The target is the alkyl hydroperoxide reductase AhpD from Methylobacterium sp.: MTLDALLQSLPPYAKDVRLNFSSLGREETLTAQQRDGLLVACGLASRNPDLARALEAEAAPRLSPAALAAAKAAATVMAMNNVYYRFTHLASNPAYATRPAKLRMSSIGNPGVARADFELWSLAVSAINGCGRCIDAHEQVLREAGVGEEAIQAAVRVAAVVASLAVALESVRAAA

The starting design is a 63-residue minibinder: GKERILSKVREIVERGVFPMAHIMVAELAKLKGLSPEKTEEFFDQIAEMSGKQIIEFFEEQLK

Predicted complex (target, then binder):
Amino acid sequence: MTLDALLQSLPPYAKDVRLNFSSLGREETLTAQQRDGLLVACGLASRNPDLARALEAEAAPRLSPAALAAAKAAATVMAMNNVYYRFTHLASNPAYATRPAKLRMSSIGNPGVARADFELWSLAVSAINGCGRCIDAHEQVLREAGVGEEAIQAAVRVAAVVASLAVALESVRAAA
Amino acid sequence: GKERILSKVREIVERGVFPMAHIMVAELAKLKGLSPEKTEEFFDQIAEMSGKQIIEFFEEQLK
Repeated sequence: MTLDALLQSLPPYAKDVRLNFSSLGREETLTAQQRDGLLVACGLASRNPDLARALEAEAAPRLSPAALAAAKAAATVMAMNNVYYRFTHLASNPAYATRPAKLRMSSIGNPGVARADFELWSLAVSAINGCGRCIDAHEQVLREAGVGEEAIQAAVRVAAVVASLAVALESVRAAA
Repeated sequence: GKERILSKVREIVERGVFPMAHIMVAELAKLKGLSPEKTEEFFDQIAEMSGKQIIEFFEEQLK
């Protein structure tokens, strides 16, 4: 199902979701690659297969193969890290934070695209998954790379709208 | 340089954000001209390290 068909399936109670999604096209602080990679990564993080497929189909023609792969790597690696590092942050026992994680994540070292792009996608996914420590780590890297607060806010706005759209589509599905 | 990398590694370990050490491996690789294969070996090694071991690893590589 195409992205347009999914958006048209939204009932009147989800009007704001459709309007907010339309407004994402006006996020002027994001490069085209940053915005398209956000759609791919946040679509995966939404855990809605129809939405993830539709967002990737919309964005992929404008992404290099390396950028598409890196956006997916951001989503998949953060899915793991947002669980693990939220655990080490939330646990009262500080010892877990100093022990070996024994988790592989070479994509973080060498994402195959600009550092800022990968970190922006990773921050947005981390916001969806609710890992505060991960958000802070990615935000620090972004700021050191010269990415402004307005671009970071825009990335999180994309994440929030995609997450909202996934919930709306699940509500439509449940009613069918 | 060397001191920037070590300072960042210590901060990473202190904050418990060990995944960011992968960024520092990539910076180490650039500084020392490491092959992609050696760099991947380092990614694999740090996955098995405690915070103290990560610091010691970078201290040794930057001697």

The site combines a target loop, R99 to M105, with neighbouring helices. The binder's first helix meets the target's polar Q140 and E144, its second lies against Y85, M105, I108 and A137, and its third follows the loop. All structures and effects on binding here are computed predictions, not measurements. Each mutant is made from the best binder so far, the incumbent, and compared with it.

The binder's H22, in helix 2, rests against the target's M105 and I108. After H22F, how well does this binder bind?

Result: Predicted binding is about the same, so the incumbent stays. Phenylalanine keeps both contacts, suggesting that either ring suits this nonpolar patch.

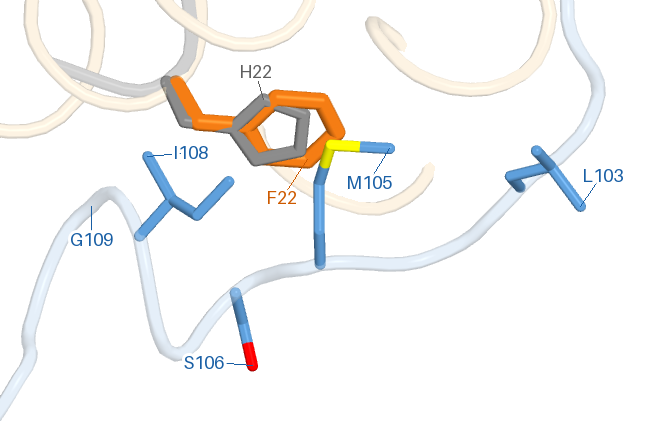
H22F beside the target's M105 and I108, with the old side chain gray, the new one orange and target residues blue. In every panel, a dashed line is a polar contact in that particular model; the text counts only contacts that most of the models share.

E48, in binder helix 3, forms a salt bridge with the target's R104, while S50, in the following loop, touches the target's P100. Does E48G/S50F help, hurt or change nothing?

Result: It is predicted to hurt badly. The mutant cannot be placed reliably on the target, so contacts offer no explanation, and neither mutation can be blamed alone.

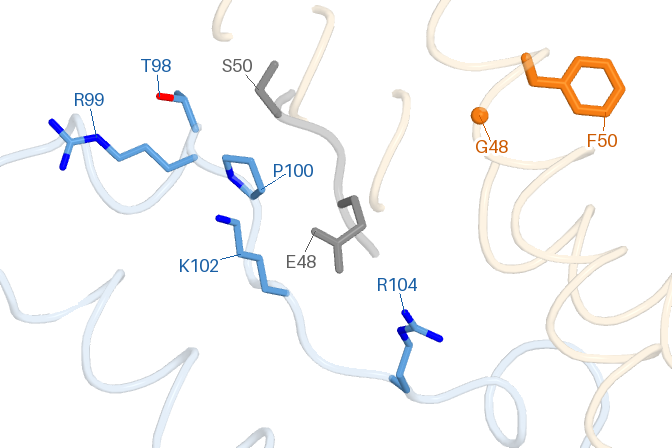
E48G/S50F laid onto the incumbent's pose, near the target's P100 and R104.

E11, in binder helix 1, hydrogen-bonds to the target's Q140. Is E11D an improvement or a regression?

Result: Neither; it is predicted to perform on par. The shorter aspartate only grazes Q140, so this hydrogen bond seems dispensable.

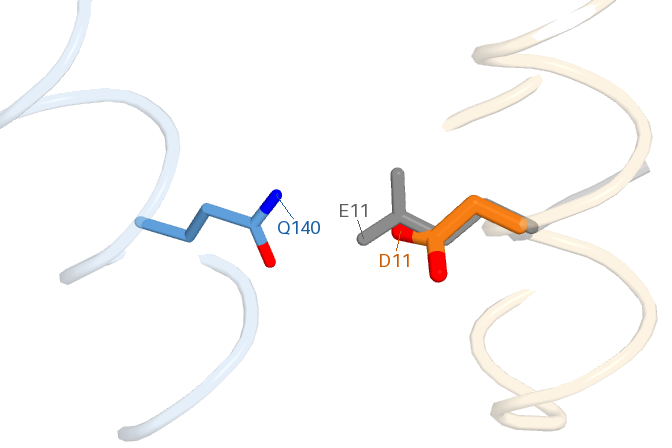
E11D beside the target's Q140.

E40, in binder helix 3, just brushes the target's S106. Does E40A retain, exceed or fall short of the incumbent's binding?

Result: It is expected to retain it. Alanine makes no lasting target contact, but there was apparently little to lose.

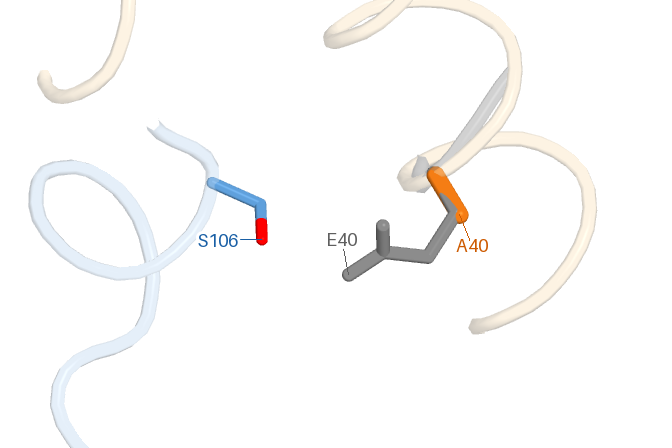
E40A beside the target's S106.

I23, in binder helix 2, sits against the target's R115 and V141. What is the likely effect of I23V?

Result: A large predicted loss in binding. Valine, one carbon smaller, reaches R115 but not V141, and the binder's E48 loses its salt bridge. The position probably needs isoleucine's extra bulk to fill the space.

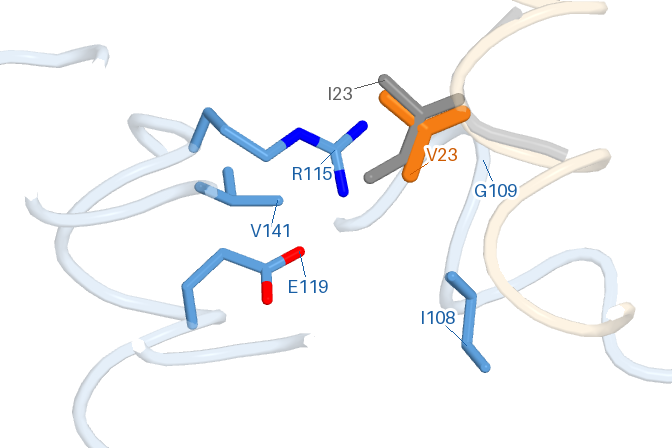
I23V among the target's I108, R115 and V141.

F43, in binder helix 3, covers the target's S106, G109 and N110, and the binder's S50 touches the target's P100. How well does F43W/S50D bind?

Result: About as well as before, by prediction. Both new residues keep their predecessors' partners, suggesting that this surface accepts a larger ring without rewarding it.

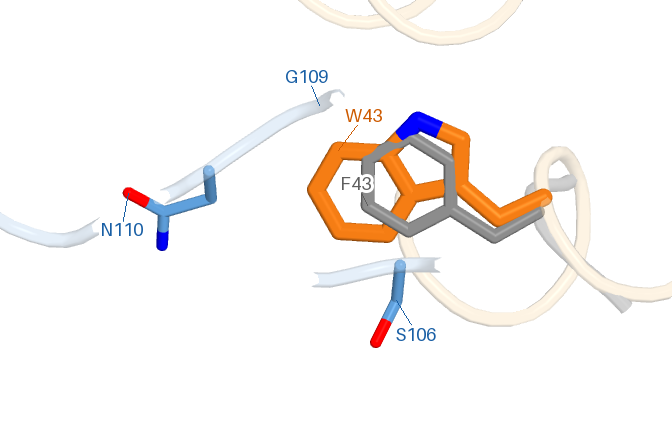
F43W over the target's S106, G109 and N110.

The binder's E11 bonds to the target's Q140, and its F18, opening helix 2, leans on the target's T98. Is E11I/F18W helpful, harmful or neutral?

Result: Harmful to predicted binding. Tryptophan keeps T98 and adds a hydrogen bond to the backbone of the target's A97, but isoleucine loses touch with the target and the binder's E48 salt bridge disappears. Either mutation could be responsible.

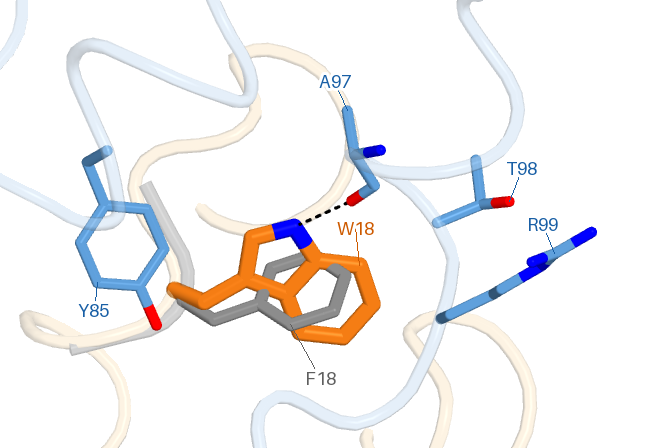
F18W near the target's A97 and T98.

E11V/F43H replaces the binder residues that meet the target's Q140 and its S106, G109 and N110 patch. Is this an improvement or a regression?

Result: A predicted regression. Valine makes no stable contact, and histidine keeps only S106. The binder's R15 also loses its bond to Q140, although its E40 gains one to S106. Poorer coverage of the patch and lost polar contacts may both contribute.

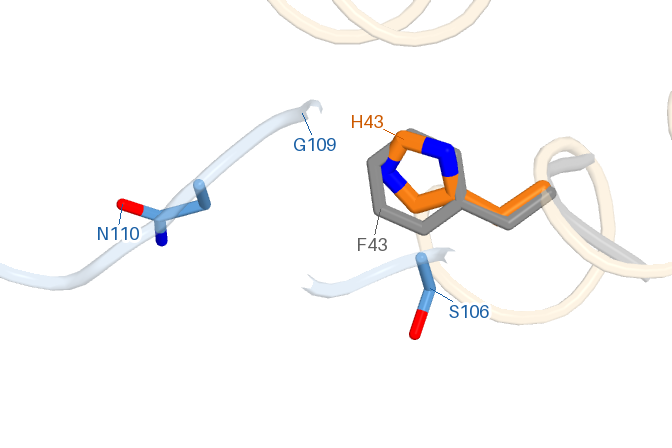
F43H beside the target's S106, G109 and N110.

S50H changes only the binder's loop serine next to the target's P100. Does it match, exceed or fall short of the incumbent?

Result: Its predicted binding falls short. Histidine touches the target's R99 as well as P100, but the binder's V17 and F18 lose the target's R133 and T98, respectively. A bulky ring here may nudge the binder out of position, which would also fit E48G/S50F.

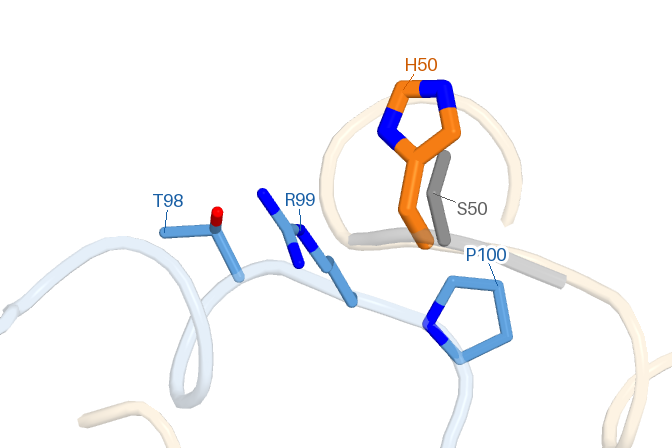
S50H beside the target's T98, R99 and P100.

M20, in binder helix 2, lies against the target's A137. What is M20Y likely to do?

Result: It lowers predicted binding. Tyrosine keeps A137 and reaches the target's I108, while the binder's I23 trades the target's V141 for I108. A rigid ring may fit less well than flexible methionine, though the contacts do not settle this.

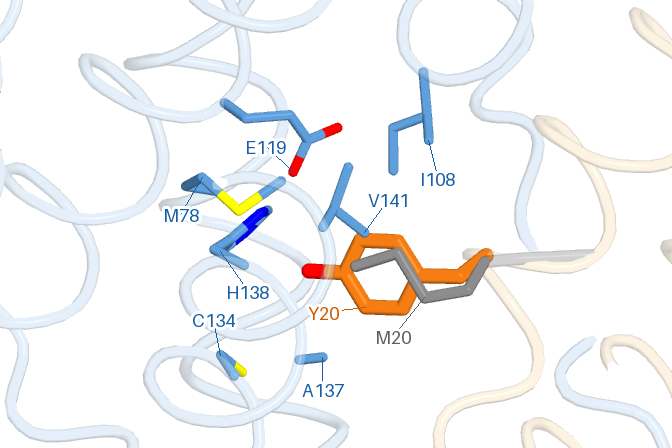
M20Y among the target's I108, A137, H138 and V141.

P19, early in binder helix 2, touches the target's Y85 and M105. After P19F, how well does this binder bind?

Result: It is predicted to bind better, and becomes the incumbent. F19 contacts the target's N81, Y85, I108, C134 and A137, and its backbone hydrogen-bonds to Y85. The binder's H22 also gains a bond to the backbone of the target's M105. The ring probably fills a largely nonpolar hollow that proline left open.

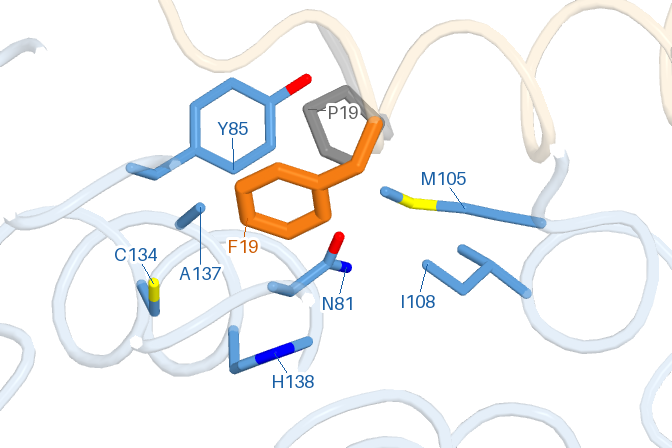
P19F among the target's N81, Y85, I108, C134 and A137.

The binder's F18 now touches the target's Y85 and T98, while its H22 bonds to the target's M105 and lies against M105 and I108. Does F18L/H22Y help, hurt or make no difference?

Result: It helps predicted binding, and both mutations join the incumbent. L18 keeps only T98. Y22 hydrogen-bonds to the target backbone at L103 and M105 and nestles against R104, M105, S106 and I108. This closer fit to the loop is a plausible cause, but the two mutations are not separated here.

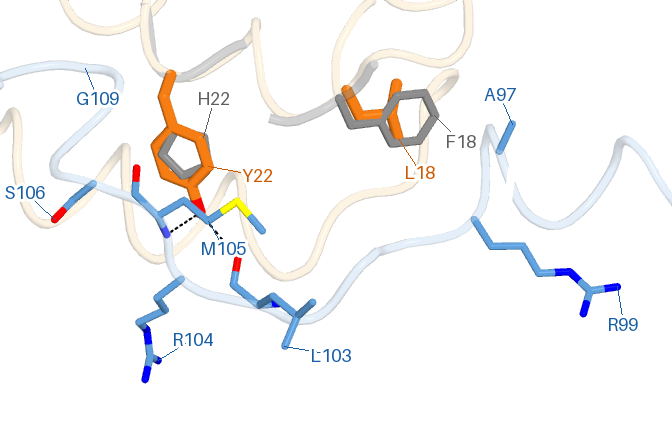
F18L/H22Y with the target's A97, R99 and L103 to S106.

The binder's L18 touches the target's T98, and its I23 meets the target's I108 and R115. Is L18F/I23E a step forward or back?

Result: A step back in predicted binding. F18 regains the target's Y85. E23 forms a salt bridge with R115, but loses I108 and approaches the target's E119. Repulsion between the two acids and lost nonpolar contact may outweigh the bridge, though reverting position 18 could also cost something.

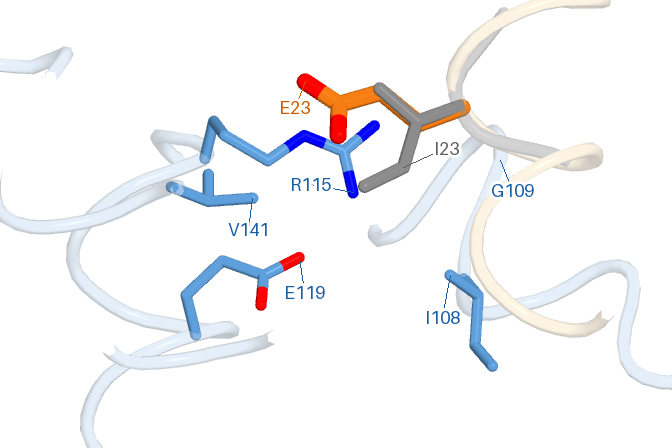
I23E near the target's I108, R115 and E119.

G51, opening binder helix 4, shares a backbone hydrogen bond with the target's T98. Does G51E retain, exceed or fall short of the incumbent's binding?

Result: It is predicted to fall short. The bond survives and glutamate leans on T98, but the binder's L18 loses T98 and its F19 loses the bond to the target's Y85. The added side chain may crowd this corner.

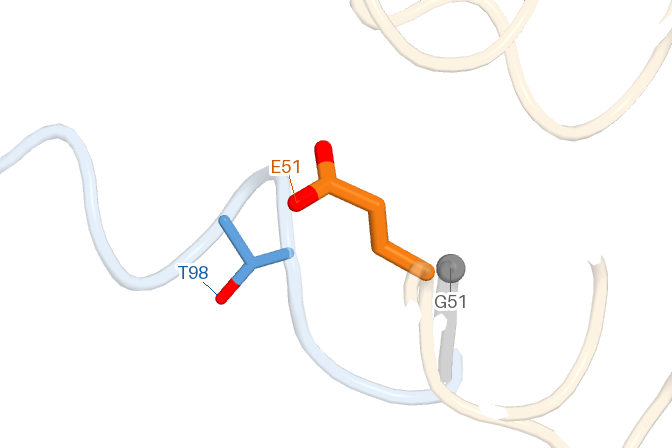
G51E beside the target's T98.

The binder's L18 rests on the target's T98, and its F43 spans the target's S106, G109 and N110. What is the likely effect of L18R/F43M?

Result: A loss in predicted binding. Arginine exchanges the T98 contact for hydrogen bonds to the target backbone at A97 and R99, methionine misses N110, and the binder's F19 loses its bond to the target's Y85. The new bonds apparently do not compensate, and either mutation may be at fault.

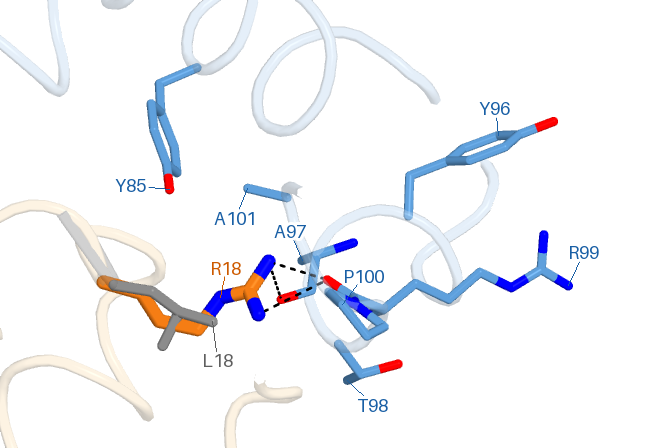
L18R near the target's A97, T98 and R99.

The binder's Y22 bonds to the target backbone at L103 and M105. Its A47, in helix 3, touches the target's R104 and shares a backbone bond with K102. How well does Y22L/A47D bind?

Result: Predicted binding is about level, so the incumbent stays. Leucine keeps the target's M105 and I108 without tyrosine's hydrogen bonds, while aspartate keeps the backbone bond and lies against the target's K102 and L103. Either tyrosine's bonds matter less than they appear to, or D47 offsets their loss.

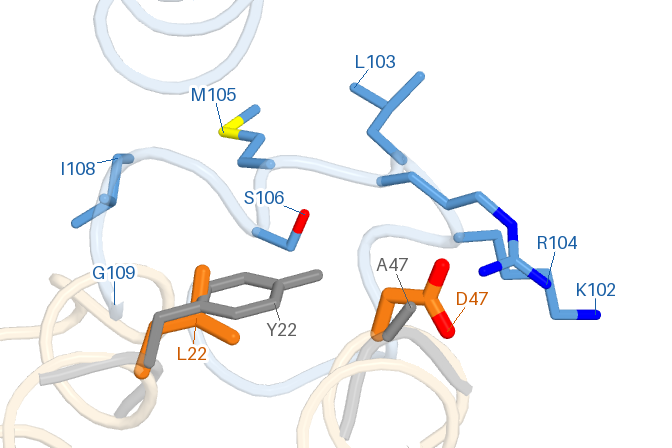
Y22L/A47D along the target's K102 to S106 and I108.

The best design carries F18L/P19F/H22Y, has a confidently modelled interface and is predicted to bind far better than the start: GKERILSKVREIVERGVLFMAYIMVAELAKLKGLSPEKTEEFFDQIAEMSGKQIIEFFEEQLK

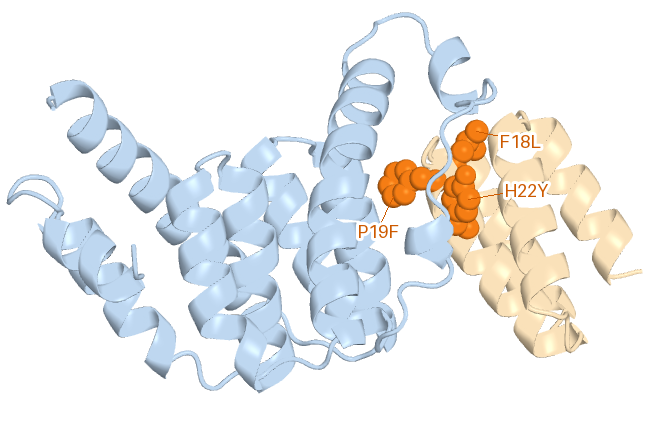
The final complex, with the target pale blue, the binder pale orange and the side chains of F18L/P19F/H22Y as orange spheres.

The predictions favor a binder whose second helix fits this target closely with mostly nonpolar side chains. The clearest preferences are phenylalanine at 19, reaching among the target's Y85, I108 and C134, and isoleucine at 23, beside the target's R115. Methionine is preferred to tyrosine at 20. Leucine at 18 and tyrosine at 22 are favored as a pair, although leucine also serves at 22 alongside D47.

Around that core, the favored designs keep a large aromatic ring at binder position 43, a small residue at 50 and glycine at 51, with backbone bonds from 47 and 51 to the target's K102 and T98. The best design retains salt bridges from its K8 and D44 to the target's E144 and R104, but does without the one from E48.

The predictions argue against shrinking position 23, putting a ring at 50 or adding glutamate at 51. Paired mutations suggest, less firmly, avoiding an acid at 23, nonpolar residues at 11, tryptophan or arginine at 18, and histidine or methionine at 43. An extra hydrogen bond or salt bridge does not by itself promise a predicted gain when existing contacts are lost.